Mutations in a minibinder designed against VapC

The target was the archaeal tRNA(fMet)-specific endonuclease VapC.

Target sequence: MTQLIDTSVLIKRVKEKKPVEGKISVITLIEMLRGIPGSKRGKLKKTIEEGFTVVEITNDVILEYCELYDKLKEKGQIMNDADLLLAASAKASGIPLITSDNGFKRLENLGIKIIIEE

Starting binder sequence: MKTLAEVVDEAGEKAEHMDPEERWEFKLGLLVNGGFADDPEAGLIDYLSDFIADPPATDDEETREANRREIRELLRELREEVEARR

Predicted structure:
């Protein structure tokens, strides 16, 4: 089953030698590259792109972001932009978001499948 | 207790027997464990020791050549970077 995995899940699966297949968002790609020394970013980016589909911030992702923002604002539960773009990427792709962050559970009633992996 | 040099040498030999998916996963593992660890030397030693304990076994000439090209150079670069920081 295709899934969108976030940065913490990706790193943990790699360190634990668990399967790392799936899709990632541009946000996850940025966070991985930001977290590694600059001299290694080219190799890491190429390696990630060889094995993952990177979900781009398309028009559909942008529109899903705005919809999620409005619904969370109505509930007083606004999330930061990086988290909302990650969720929007999963929603626009129609696939589950796999995360270790329980904060994403607030999105379960907004049309996104959230799976917590600890 | 194994040193970084010892695990790099042994891992390099065993890594020649990876299939393409294993090679990709190993490259990613090297970059994550050598790049995101608070102590990159310890991170690499731990990762490579685990790799050595359950090594790949693919026996294919073209796969071995790709492994040599892509992995031994990466291992050498990471080891040199760690040793330069000492």

All structures and binding effects described here were computed, and none were measured.

Round 1. W24V, L28V and L31N altered the binder's second helix. W24 had contacted target V20, T47, G51 and F52 and hydrogen-bonded to the T47 backbone. L28 had touched target V14 and T47, and L31 target I36, K40, K43 and L44. The variant was predicted to perform far worse than the parent sequence, here the starting design. No reliable binding pose emerged, probably because smaller or more polar side chains removed much of the hydrophobic contact.

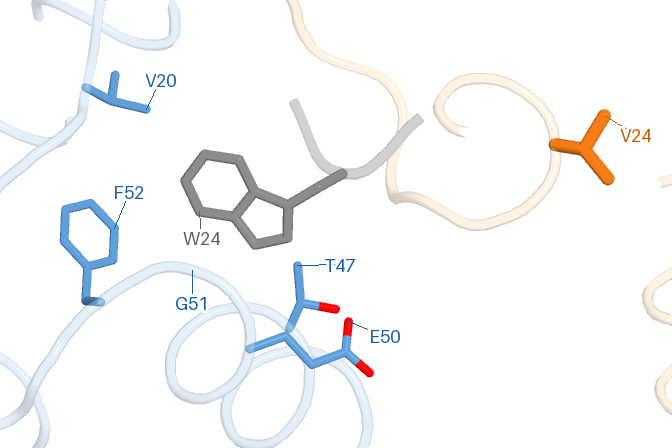
W24V on the parent pose near target V20, T47 and F52, with the old side chain gray, the new one orange and target residues blue. Each close-up shows one of several predicted models, with close polar atoms joined by dashes; the text follows the consensus of the predictions, so the two can differ.

Round 2. V32S changed a second-helix residue lying against target V14 and K15. In the fourth helix, E77M replaced a salt-bridge partner of target K43, and L78D a leucine touching target K40. The binder was expected to hold the target much more loosely than the parent sequence did. Its placement was uncertain, and lost packing or lost charge pairing could each have contributed.

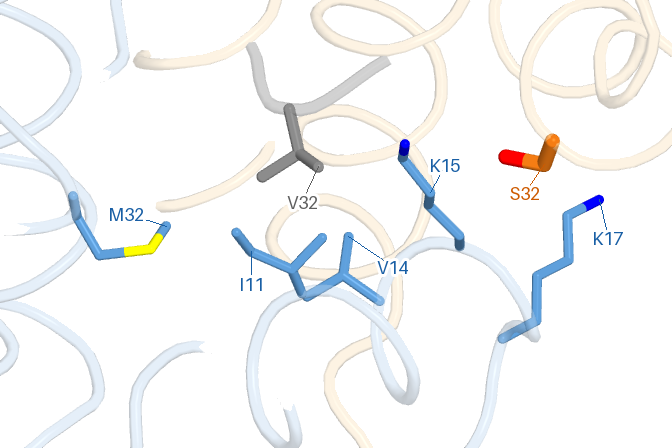
V32S on the parent pose near target I11, V14 and K15.

Round 3. W24R alone replaced the tryptophan resting on target V20, T47, G51 and F52. Judged against the parent sequence, the predicted hold was looser. No dependable pose was found. A flexible, charged arginine presumably covered this largely nonpolar patch less well than a broad ring.

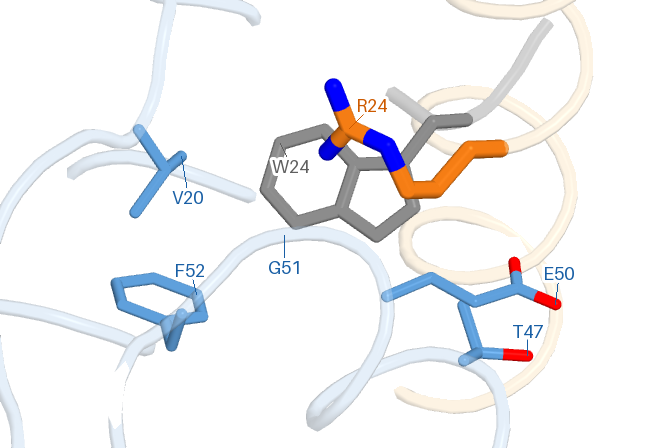
W24R near target V20, T47, G51 and F52.

Round 4. E81K reversed the charge of a fourth-helix residue that had formed a salt bridge with target K40. This variant performed far worse in the predictions than the parent sequence. It could not be placed with confidence, plausibly because an attraction to K40 had become a repulsion.

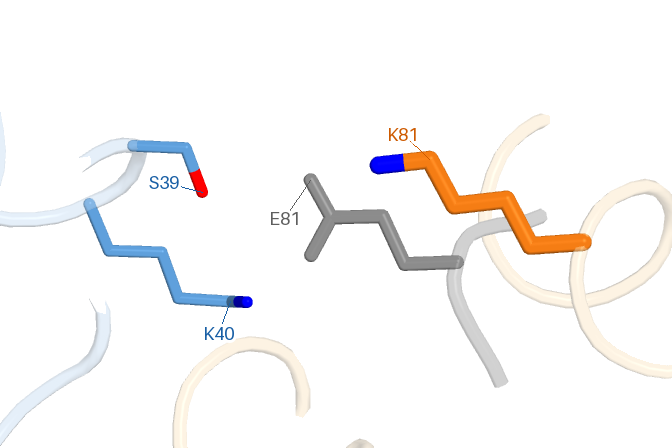
E81K on the parent pose near target S39 and K40.

Round 5. H17G, in the first helix, was combined with E21D and G34F, in the second. None of the old residues had touched the target consistently. The binder was predicted to hold on more tightly than the parent sequence, and all three mutations were carried forward. F34 now rested on target P37, while G17 and D21 made no lasting contact and binder F36 lost target L44. Aromatic rings pack well against proline, making F34 a plausible contributor, although it was not tested alone.

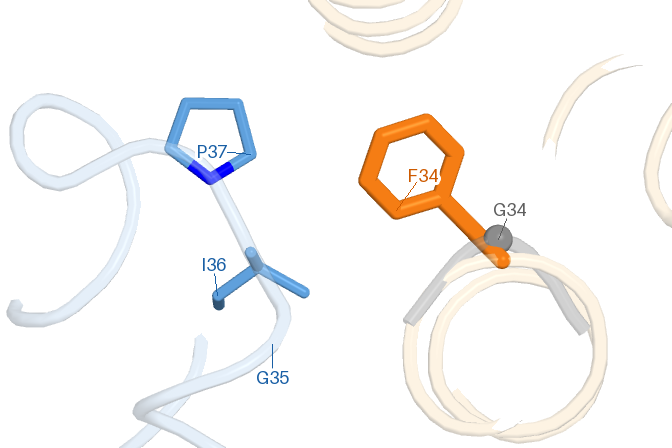
G34F near target G35, I36 and P37.

Round 6. F36H replaced a second-helix ring touching target I11 and M32. It came with L74I and E81Q in the fourth helix, where L74 had grazed target K40 and E81 had no persistent contact in this parent. The modelled hold was far looser than that of the parent sequence. No clear pose resulted. Polar histidine may have suited the hydrophobic site poorly, but the other mutations could have shared responsibility.

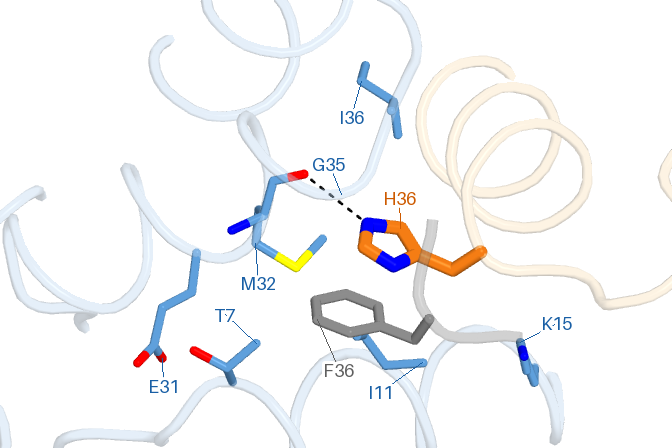
F36H near target I11, M32 and I36.

Round 7. A57S changed a binder loop residue with no regular target contact. The variant was predicted to outperform the parent sequence and became the new parent. S57 also stayed clear of the target, while binder D50 gained a salt bridge with target K17. Any link was indirect, and the contacts did not explain how serine helped.

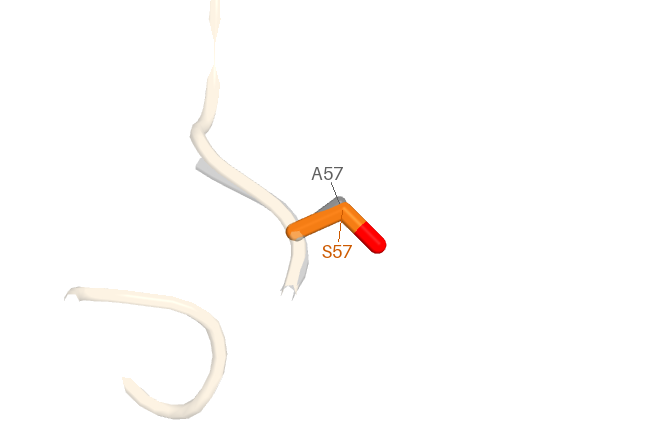
A57S, with no target residue close enough to draw.

Round 8. L28V, V32L and E77Q were introduced together. L28 had touched target V14 and T47, V32 had touched target I11, V14 and K15, and E77 had paired with target K43. The binder was expected to hold on far more loosely than the parent sequence. It had no well-defined pose. Hydrophobic character was preserved at 28 and 32, so altered shape, the lost charge at 77, or both may have mattered.

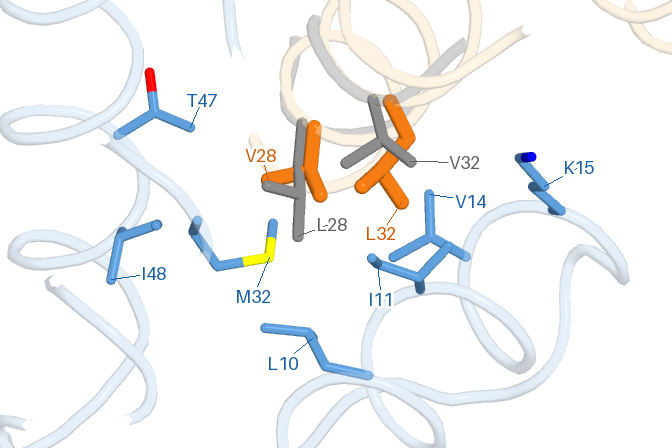
L28V and V32L on the parent pose near target I11, V14, K15 and T47.

Round 9. F36W enlarged the ring that lay against target I11, M32, G35 and I36, at a position whose backbone hydrogen-bonded to target K15. Relative to the parent sequence, the computed hold was looser. W36 kept these contacts and added target L44, but binder L31 lost its packing on target K40, as did binder D50 on target K17. The bulkier ring may have shifted the binder at the expense of other sites.

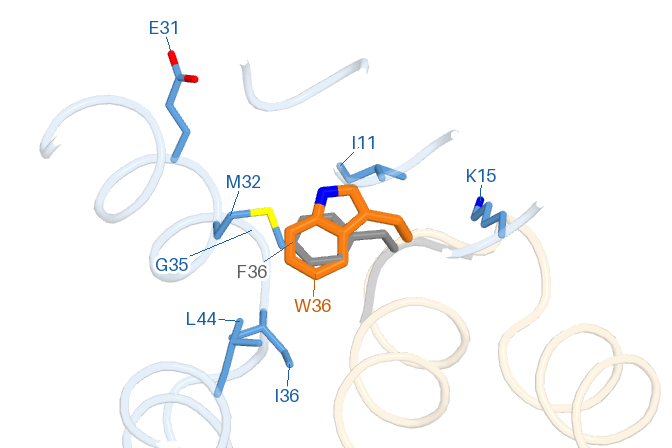
F36W near target I11, M32, I36 and L44.

Round 10. W24R, V32I and F36Y changed the second helix. W24 had engaged target T47, G51 and F52, V32 target I11, V14 and K15, and F36 target I11, K15, M32, G35 and I36. Predicted performance fell below that of the parent sequence. R24 touched only target E50 and G51, while I32 added target M32. Y36 lost target I36 and the K15 bond but hydrogen-bonded to the backbone of target E31 and M32. Given round 3, losing the tryptophan probably outweighed any gains.

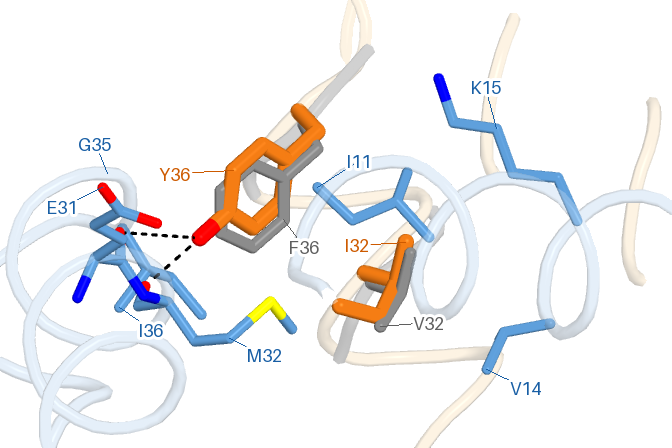
F36Y and V32I near target I11, V14, E31 and M32.

Round 11. L31S, F36L and E77I were combined. L31 had contacted target I36, K40, K43 and L44, F36 had occupied the site around target I11 and M32, and E77 had paired with target K43. The binder was modelled as holding on much more loosely than the parent sequence. No trustworthy pose remained, probably because two hydrophobic anchors shrank as a salt bridge was removed.

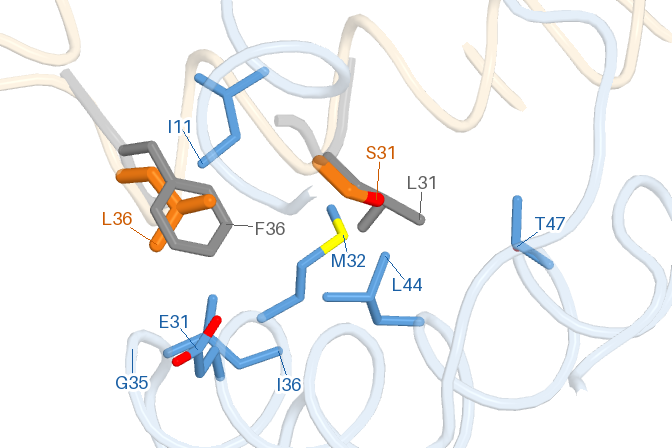
F36L and L31S near target I11, M32, I36 and L44.

Round 12. N33I replaced a second-helix asparagine that had only brushed target K15. The predicted hold was firmer than that of the parent sequence, and the mutation was retained. I33 packed against K15, although binder V32 lost that contact and binder F36 lost target I36. Isoleucine likely suited the nonpolar stem of the lysine side chain better than asparagine did.

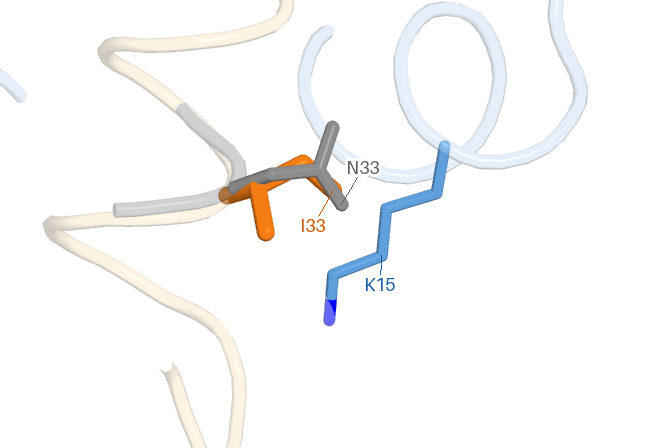
N33I beside target K15.

Round 13. T3S altered a loop residue near the binder's N-terminus that had no stable target contact. The variant was predicted to perform worse than the parent sequence. S3 made no such contact either. Binder D9 gained salt bridges with target K40 and K43, and the backbone of binder A5 bonded to K40. Meanwhile, binder E77 lost its bridges to both lysines and binder L78 left K40. This exchange appeared unfavorable, though its cause was unclear.

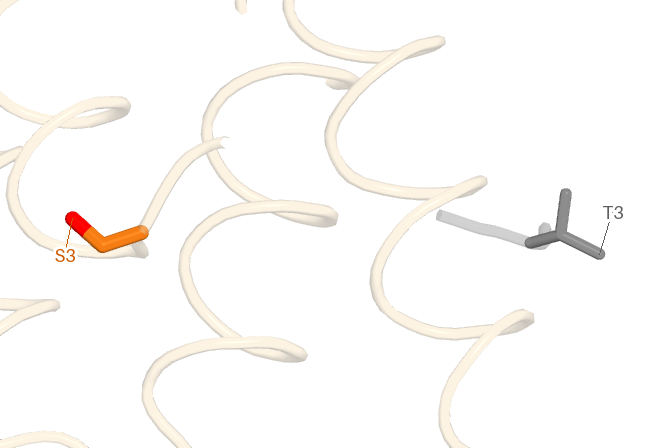
T3S, with no target residue within drawing range.

Round 14. T3S was combined with A15S in the first helix and M18L in the following loop, all at positions without sustained target contact. The binder was expected to hold on more loosely than the parent sequence. The new residues also stayed off the target, so contacts offered no explanation, although T3S had already been unfavorable alone.

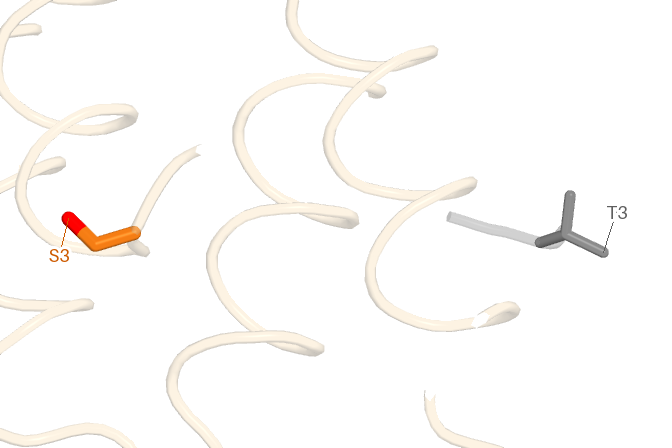
T3S, with no target residue near enough to show.

Round 15. L78I changed the branching of a fourth-helix side chain resting on target K40. Compared with the parent sequence, the modelled hold was looser. I78 only skimmed K40, while binder L74 gained contact with target K43. Leucine's shape probably reached the lysine stem better.

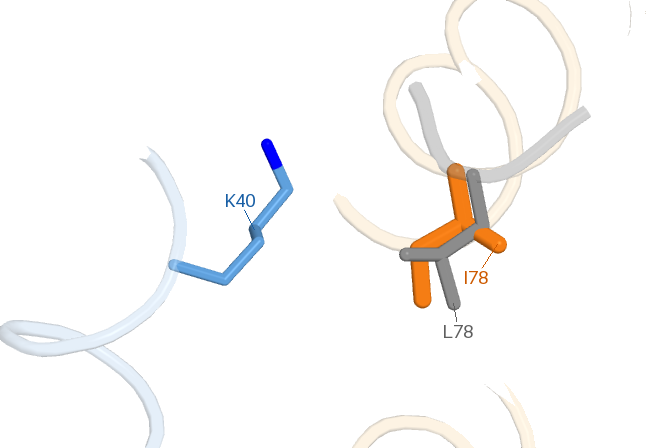
L78I beside target K40.

Round 16. A15S, in the first helix, accompanied P20R and E22D, in the second. None of these positions had contacted the target steadily. The variant performed worse in the predictions than the parent sequence. The new residues made no lasting contacts, and binder W24 additionally touched target E50, which did not account for the decline.

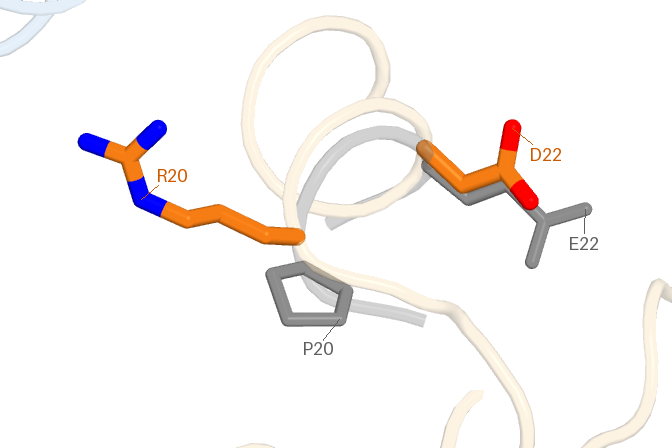
P20R and E22D, with no target residue close enough to draw.

The best design came from round 12 and carried H17G, E21D, N33I, G34F and A57S. It had a confidently modelled interface and was predicted to bind far better than the starting design.

Final binder sequence: MKTLAEVVDEAGEKAEGMDPDERWEFKLGLLVIFGFADDPEAGLIDYLSDFIADPPSTDDEETREANRREIRELLRELREEVEARR

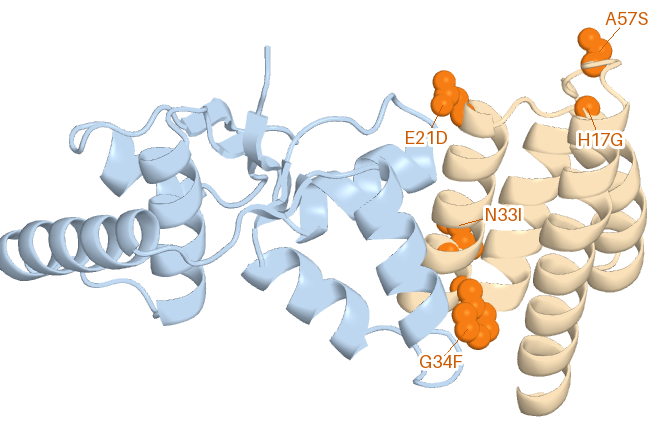
The final complex, with the target pale blue, the binder pale orange and side chains differing from the start as orange spheres.

The predictions favored a hydrophobic face on the binder's second helix. W24 supplied a broad ring at target G51 and F52 and a hydrogen bond to the T47 backbone, and F36 fitted against target I11, M32 and G35. Between them, aliphatic L28, L31 and V32 covered target I11, V14, I36, L44 and T47, although these three were only changed in combinations. I33 on target K15 and F34 on target P37 extended this face.

Around it, the predictions favored complementary charges and packing against lysine stems. Binder E77 and E81 paired with target K40, E77 also with target K43, and binder K27 with target E50, while binder L78 and Y47 lay against target K40 and K17, respectively. They disfavored arginine at 24, tryptophan at 36, isoleucine at 78, lysine at 81 and serine at 3, as well as combinations that made the central hydrophobic residues smaller or more polar.